Researcher: The site on this carboxymuconolactone decarboxylase-like domain-containing protein is mostly helical, with acidic, basic and polar side chains surrounding a few hydrophobic ones. How can an antibody Fv complement that mixture?

The target: MNKVEKFNDYRTRMNEKIMAADNKVIKRFFNLDTNAYQQGALNVKTKEMLGLACSMVLRCDDCVKYHLGKCQECGVTDEEVYEVFAIANLIGGSIVIPHFRRAVEYWEELKIS

The starting design: VH: QVQLVESGGGVVQPGRSLRLSCAASGFTVSNYSMHWVRQAPGKGLEWVAVIEHEGGMKYYADSVKGRFTISRDNSKNTLYLQMNSLRAEDTAVYYCARAEGPKGPGFRYMDIWGQGTMVTVSS VL: DIQMTQSPSTLSASVGDRVTITCRASQSIYLRLAWYQQKPGKAPKLLIYKASTLHSGVPLRFSGSGSGTEFTLTISSLQPDDFATYYCQQRSYPITFGQGTKVEIK

Modelled complex:
Amino acid sequence: MNKVEKFNDYRTRMNEKIMAADNKVIKRFFNLDTNAYQQGALNVKTKEMLGLACSMVLRCDDCVKYHLGKCQECGVTDEEVYEVFAIANLIGGSIVIPHFRRAVEYWEELKIS
Amino acid sequence: QVQLVESGGGVVQPGRSLRLSCAASGFTVSNYSMHWVRQAPGKGLEWVAVIEHEGGMKYYADSVKGRFTISRDNSKNTLYLQMNSLRAEDTAVYYCARAEGPKGPGFRYMDIWGQGTMVTVSS
Amino acid sequence: DIQMTQSPSTLSASVGDRVTITCRASQSIYLRLAWYQQKPGKAPKLLIYKASTLHSGVPLRFSGSGSGTEFTLTISSLQPDDFATYYCQQRSYPITFGQGTKVEIK
Repeated sequence: MNKVEKFNDYRTRMNEKIMAADNKVIKRFFNLDTNAYQQGALNVKTKEMLGLACSMVLRCDDCVKYHLGKCQECGVTDEEVYEVFAIANLIGGSIVIPHFRRAVEYWEELKIS
Repeated sequence: QVQLVESGGGVVQPGRSLRLSCAASGFTVSNYSMHWVRQAPGKGLEWVAVIEHEGGMKYYADSVKGRFTISRDNSKNTLYLQMNSLRAEDTAVYYCARAEGPKGPGFRYMDIWGQGTMVTVSS
Repeated sequence: DIQMTQSPSTLSASVGDRVTITCRASQSIYLRLAWYQQKPGKAPKLLIYKASTLHSGVPLRFSGSGSGTEFTLTISSLQPDDFATYYCQQRSYPITFGQGTKVEIK
């Protein structure tokens, strides 16, 4: 399996286990996440790019992978994604750069998935 | 065997509502992203909506956004399309389809299709 | 939104002919393209995904190529079962199909 398939498989399997715990607080948190990214005043494409930028500044590599996948699903272009990367790198400083490199690697893998 | 069967089509007047069902067998609906695709008589395919695997992110074509709602009932292994404020241009055969591949986002190639149900919107 | 344009709209061919159908995307979709076959009164069937990967059970005479904005479906030696309408599909939301190419017997 390539990096995208491995990540998606892992995330799906672990989320199934998380949801199977049948914990009310956990279920509500996941539902809030889904609702936040639905079409509203901002379209889904814009919201996923916002999530990507925030995730990079926070340096959560798995969050970055998830939002890059969603950006691909929404038709985000190379030009657009690099503008998001640029903003996140500017805000977070040089400590973002290692996460930026990993994000670029994953974005290139998405192109051939 | 893996199968999808649509039902609930019919003839309705503009402005009315209709609910389509898609019963799945041979696989679990909630493990796959599930789609509705329509085809007006003599025309090409038009994607309508998706409900993604797990957690249920929903996406709609602009032509139906705000009027149609995709949903599923995991206990009945069934996909639905609630169609409100129907218009003449909604007249089509409606197919449900399963996305191929592993569970999760990014799989939008439809490997299993139902045979369709006809919706006719006319005065 | 990504627009998909197929050509030709209609194609007349004889059994044994090599048939080529093209699909053009309005922006790069990399390899994110599928091809479907549809016969009258039937649901579409998936032929090819990821631009060039044959779906299970699809005859080897079908092949797909291309990347970016230009894609081709080729039938190397047309058979009677291949007279149908063919659609390309890009997979970003909103999902869009080409207008279709009808392959008819000459």

Modeller: All structures and outcomes here are computed, and none has been confirmed by experiment. Numbering is sequential along each chain, rather than following an antibody scheme.

Researcher: Heavy Glu54, in CDR-H2, grazes target Thr12 and Asn15. Is glutamate 54 to glutamine predicted to make the binder stickier?

Modeller: No, predicted binding is about unchanged. The glutamine rests against target Thr12 and hydrogen-bonds to its backbone, apparently adding too little to matter. The starting design stays.

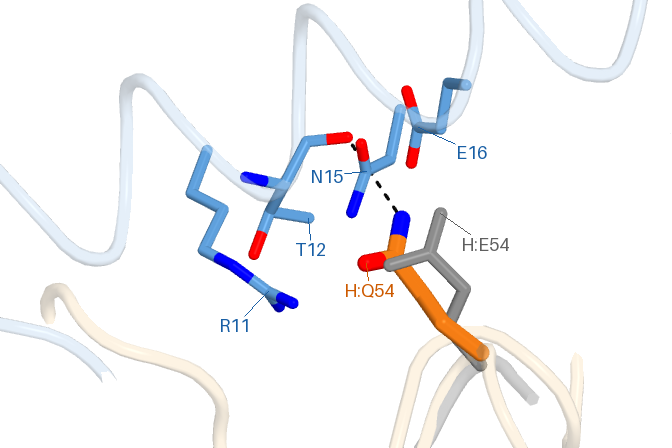
Heavy glutamate 54 to glutamine near target Thr12 and Asn15, with the old side chain gray, the new one orange and target residues blue. In every panel, a dashed line is a polar contact in that particular model; only those that persist from model to model count as bonds in the text.

Researcher: Heavy Tyr59, also in CDR-H2, lies against target Val44 and hydrogen-bonds to target Lys70. Should I expect tyrosine 59 to phenylalanine to boost binding?

Modeller: No, expect a decline. The ring still meets target Val44, but the bond to Lys70 goes with the hydroxyl, which probably explains the loss.

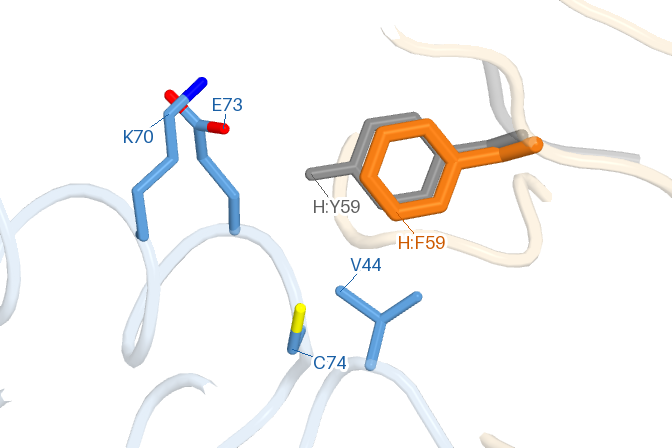
Heavy tyrosine 59 to phenylalanine, with target Val44 and Lys70.

Researcher: Heavy Gly104, in CDR-H3, has no lasting target contact. Suppose I say glycine 104 to alanine would impair predicted recognition. True?

Modeller: Not true; recognition is predicted to improve, making this the best design so far. Alanine makes no lasting contact either, but heavy Pro105 now meets target Asn8 and heavy Lys65 bonds to target Gln39. Heavy Arg108 and light Arg91 lose their links to target Glu73 and Ser113. The methyl group may restrict the loop to a more useful shape.

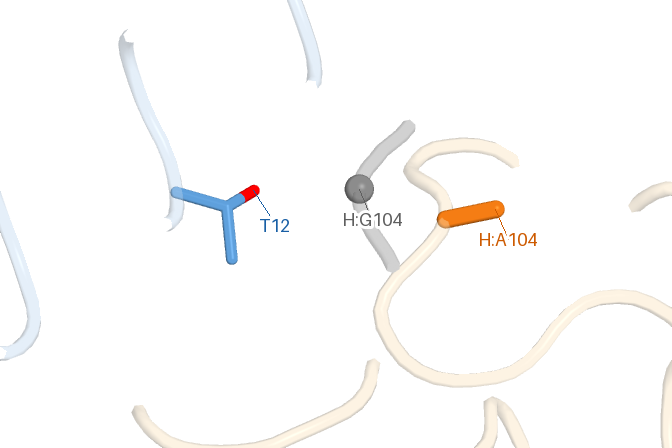
Heavy glycine 104 to alanine, with target Thr12.

Researcher: Neighbouring heavy Lys103 leans on target Thr12 and forms a salt bridge with target Glu16. With lysine 103 to glycine, would the modelled grip loosen?

Modeller: Yes, it is predicted to loosen greatly. Glycine offers only a backbone hydrogen bond to target Thr12, and light Lys50 loses its bond to target Ile112. Losing both charge pairing and packing is probably costly in this version of the loop.

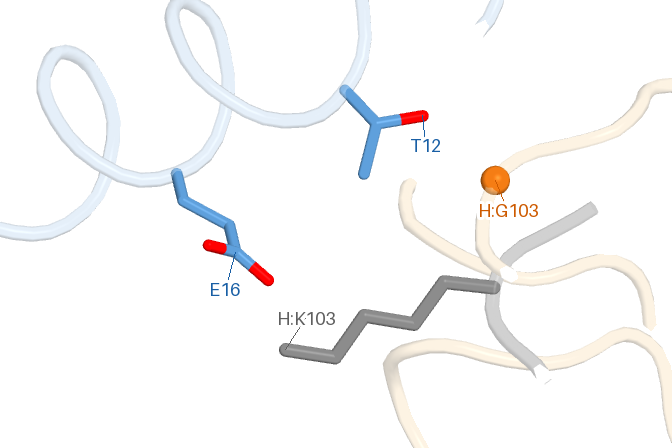
Heavy lysine 103 to glycine, with target Thr12 and Glu16.

Researcher: Heavy Gly106 brushes target Glu73, and light Leu31 brushes target Lys111. Could glycine 106 to alanine with leucine 31 to methionine weaken the predicted interaction?

Modeller: Yes, the prediction is weaker. Alanine still only brushes the target, while methionine loses touch. Heavy Pro105 leaves target Asn8 and light Ser92 loses its bond to target Gln72, perhaps reflecting shifted loops. Neither mutation can be blamed individually.

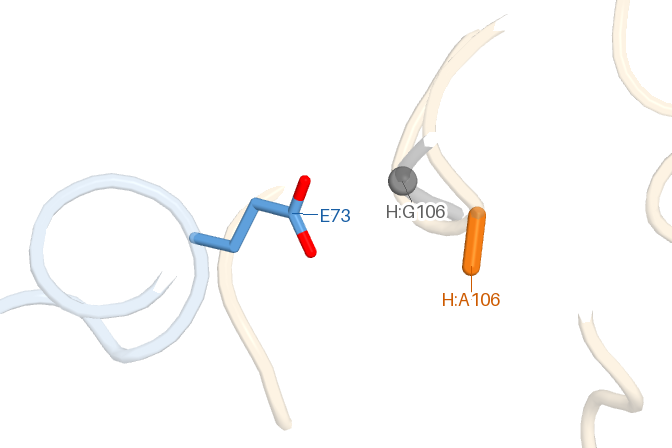
Heavy glycine 106 to alanine, with target Glu73.

Researcher: Light Ser92, in CDR-L3, hydrogen-bonds to the backbone of target Gln72. Is serine 92 to aspartate predicted to make the binder stickier?

Modeller: No, it is predicted to be less sticky. Aspartate gives up that bond and sits against target Glu73, where I suspect the two negative charges repel.

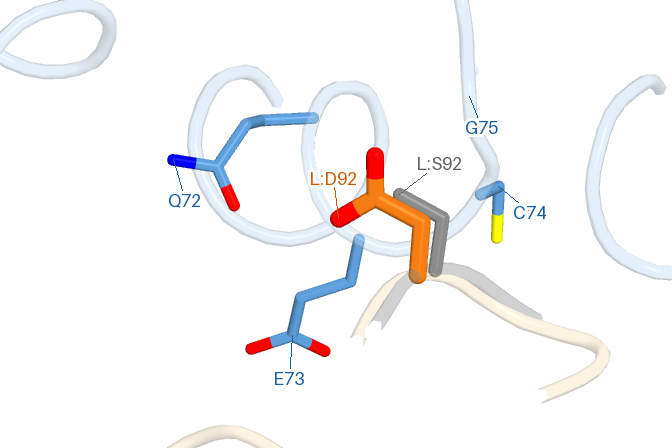
Light serine 92 to aspartate, with target Gln72 and Glu73.

Researcher: Light Arg32, in CDR-L1, both hydrogen-bonds to and rests on target Gln72. Should I expect a boost from light arginine 32 to valine with light serine 92 to arginine?

Modeller: No, expect a steep decline. Valine hardly reaches target Gln72, and the new arginine lies against target Gly75. Both bonds to Gln72 disappear, along with several elsewhere. That plausibly explains the drop, though the mutations' shares are unknown.

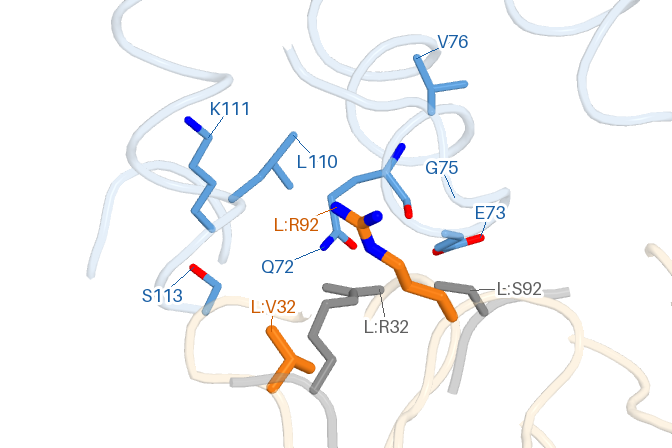
Light arginine 32 to valine and serine 92 to arginine, with target Gln72, Glu73 and Gly75.

Researcher: Light Tyr30, in CDR-L1, hydrogen-bonds to target Asp78 and lies against target Lys111. Tyrosine 30 to phenylalanine would impair predicted recognition: true?

Modeller: Not true; predicted recognition holds steady. The ring packs against both residues, so this hydroxyl seems dispensable. The tyrosine stays.

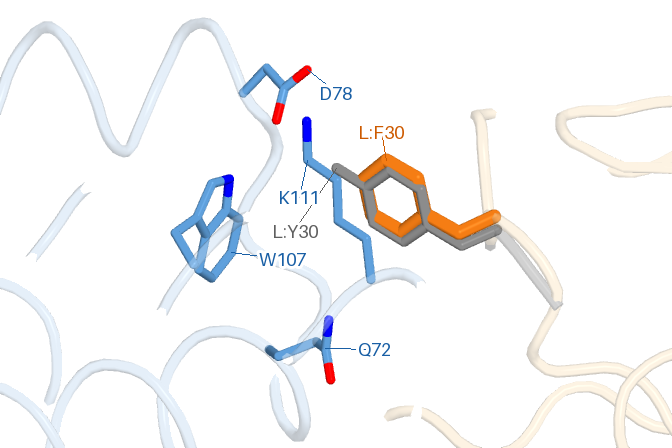
Light tyrosine 30 to phenylalanine, with target Asp78 and Lys111.

Researcher: Take light tyrosine 30 to glutamate with heavy lysine 103 to aspartate, replacing the partners of target Asp78 and Glu16. Would the modelled grip loosen?

Modeller: Yes, it is predicted to loosen drastically. The binder can no longer be placed reliably, so the new contacts are unknown. Each mutation would put an acid near a target acid, making repulsion a plausible cause.

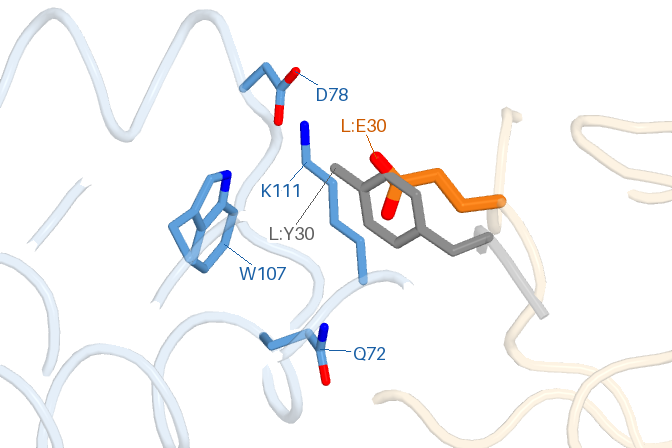
Light tyrosine 30 to glutamate, with target Asp78 and Lys111.

Researcher: Now combine heavy lysine 103 to glycine, heavy alanine 104 to glutamine and light isoleucine 95 to threonine. Only the lysine has lasting contacts, with target Thr12 and Glu16. Could these weaken the predicted interaction?

Modeller: Unlikely; it is predicted to stay similar, so none is kept. Heavy Gly103 bonds to target Thr12 through its backbone, and light Thr95 makes no lasting contact. Heavy Gln104 hydrogen-bonds to target Asn8 and the backbone of Glu5, while heavy Arg108 gains a salt bridge with that glutamate. These contacts may offset the missing lysine.

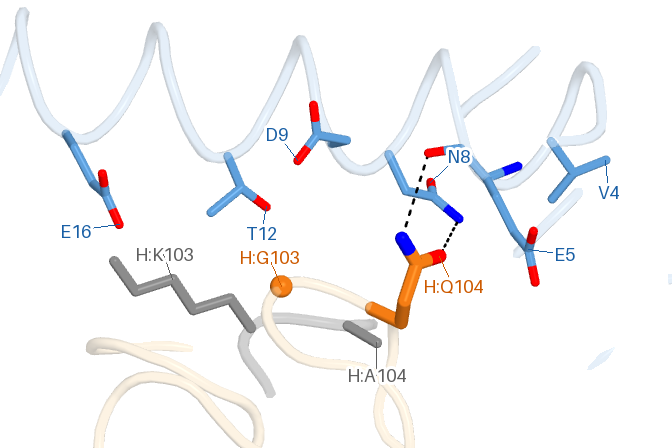
Heavy lysine 103 to glycine and alanine 104 to glutamine, with target Glu5, Asn8, Thr12 and Glu16.

Researcher: Back at heavy Tyr59, beside target Val44 and Lys70, is tyrosine 59 to valine predicted to make the binder stickier?

Modeller: No, it is predicted to be far less sticky. Valine holds neither partner, and heavy Met57 slips off target Thr34. Set beside the phenylalanine trial, this suggests that both ring and hydroxyl contribute.

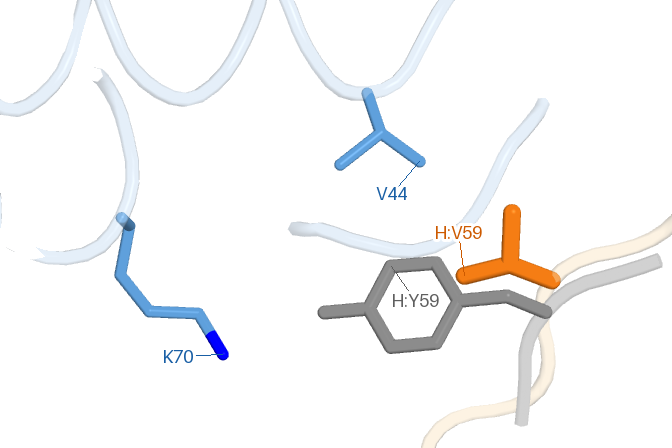
Heavy tyrosine 59 to valine, with target Val44 and Lys70.

Researcher: Consider heavy glutamate 54 to glutamine, heavy alanine 104 to glutamine and light serine 92 to glycine. Here only the serine has a lasting contact, its bond to target Gln72. Should I expect a boost in binding?

Modeller: Yes, a boost is predicted, and all three carry forward in the best design so far. Heavy Gln104 again engages target Glu5 and Asn8, heavy Gln54 meets target Glu16, and light Gly92 merely skims target Glu73. Heavy His53 and Lys103 add contacts with target Thr12. Broader contact along that helix probably outweighs the serine's lost bond, though no mutation earns the credit alone.

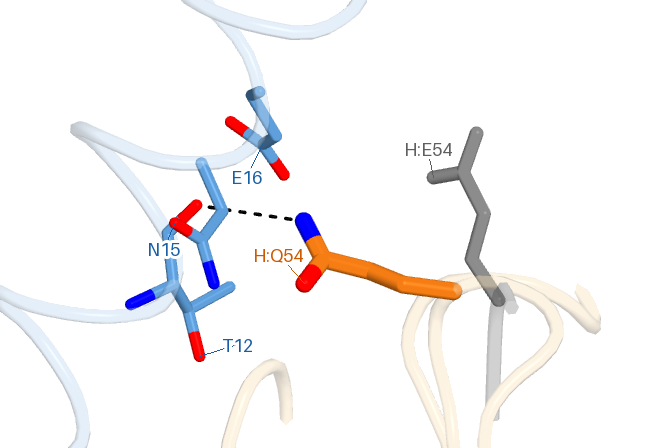
Heavy glutamate 54 to glutamine, with target Thr12, Asn15 and Glu16.

Researcher: Heavy Gly106 still brushes target Glu73, while light Arg32 bonds to target Gln72 and the backbone of Leu110. Glycine 106 to proline with arginine 32 to proline would impair predicted recognition: true?

Modeller: True, predicted recognition suffers. Both prolines only graze the target, the arginine's bonds vanish, and heavy Tyr59 leaves target Val44. Proline cannot donate hydrogen bonds and may also distort either loop.

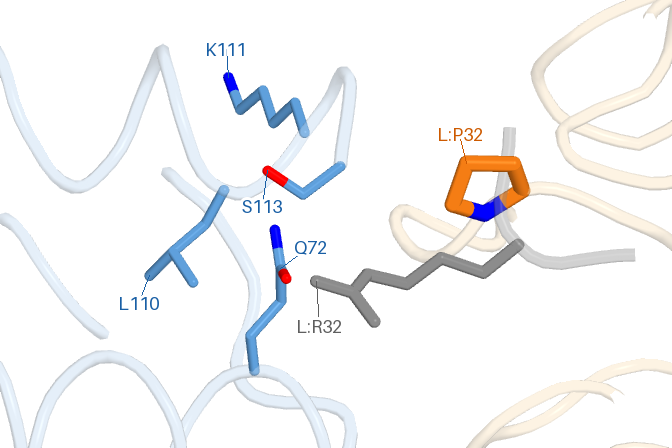
Light arginine 32 to proline, with target Gln72, Leu110, Lys111 and Ser113.

Researcher: Heavy Val29, in CDR-H1, and heavy Gly55, in CDR-H2, have no lasting target contacts. With valine 29 to phenylalanine and glycine 55 to leucine, would the modelled grip loosen?

Modeller: No, it is predicted to tighten, and both join the best design so far. Heavy Leu55 settles against target Phe30 and heavy Gln54 bonds to target Asn15, although heavy Met57 leaves target Tyr37 and Gln38. The new hydrophobic contact is a plausible reason, but heavy Phe29, which stays off the target, could help indirectly.

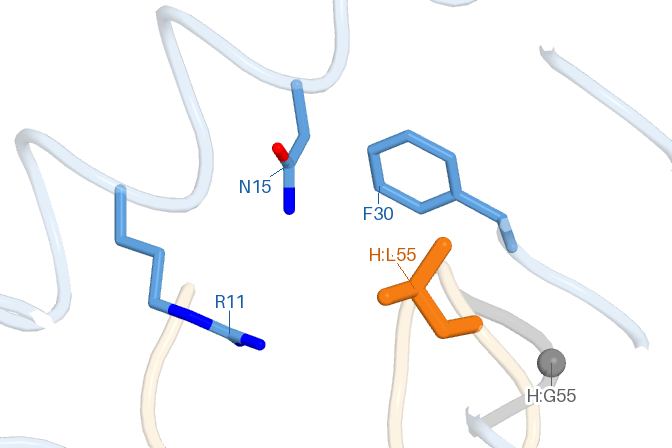
Heavy glycine 55 to leucine, with target Arg11, Asn15 and Phe30.

Researcher: Heavy Asn31 skims target Glu16, and heavy Met110 has no lasting contact. Could asparagine 31 to glycine with methionine 110 to leucine weaken the predicted interaction?

Modeller: Unlikely; it is predicted to stay similar. Neither replacement engages the target, so both positions seem peripheral, and neither mutation is kept.

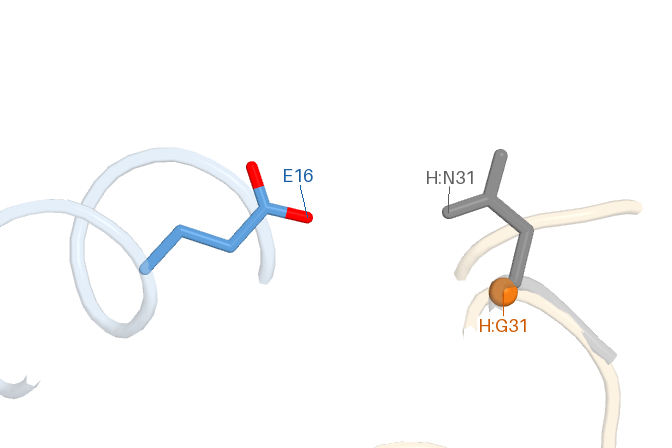
Heavy asparagine 31 to glycine, with target Glu16.

Researcher: Which design comes out best overall?

Modeller: The one with heavy Phe29, Gln54, Leu55 and Gln104, plus light Gly92. It is predicted to bind far better than the start, with a confidently modelled interface.

Its sequence: VH: QVQLVESGGGVVQPGRSLRLSCAASGFTFSNYSMHWVRQAPGKGLEWVAVIEHQLGMKYYADSVKGRFTISRDNSKNTLYLQMNSLRAEDTAVYYCARAEGPKQPGFRYMDIWGQGTMVTVSS VL: DIQMTQSPSTLSASVGDRVTITCRASQSIYLRLAWYQQKPGKAPKLLIYKASTLHSGVPLRFSGSGSGTEFTLTISSLQPDDFATYYCQQRGYPITFGQGTKVEIK

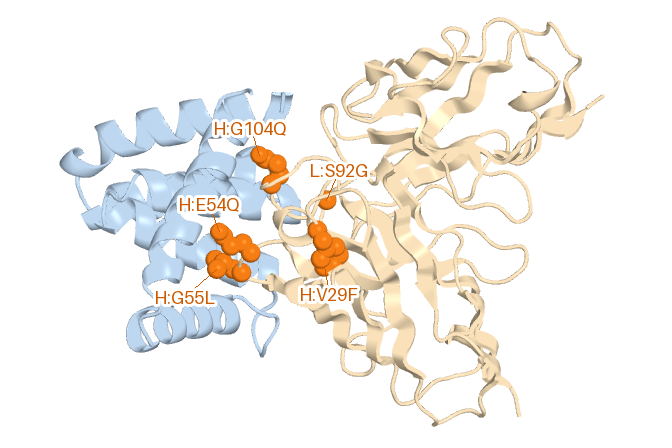
The whole final complex, with the target pale blue, the binder pale orange and side chains that differ from the start as orange spheres.

Researcher: What does this target want from a binder?

Modeller: The predictions favor tyrosine at heavy 59, its hydroxyl reaching target Lys70, which also pairs with heavy Glu52. They favor lysine at heavy 103 against target Thr12, although its salt bridge is absent from the final model and other mutations can offset its removal.

With evidence only from combined mutations, they favor glutamines at heavy 54 and 104 along the helix from target Glu5 to Asn15, leucine at heavy 55 against target Phe30, and arginine at light 32 bonding to target Gln72. At light 30, either tyrosine or phenylalanine serves beside target Lys111, and light 92 does best small and uncharged.

They disfavor shortening heavy Tyr59 and placing acids near target acids, most clearly at light 92 beside target Glu73. Replacing light Arg32 or heavy Gly106 also fares poorly in every combination tried.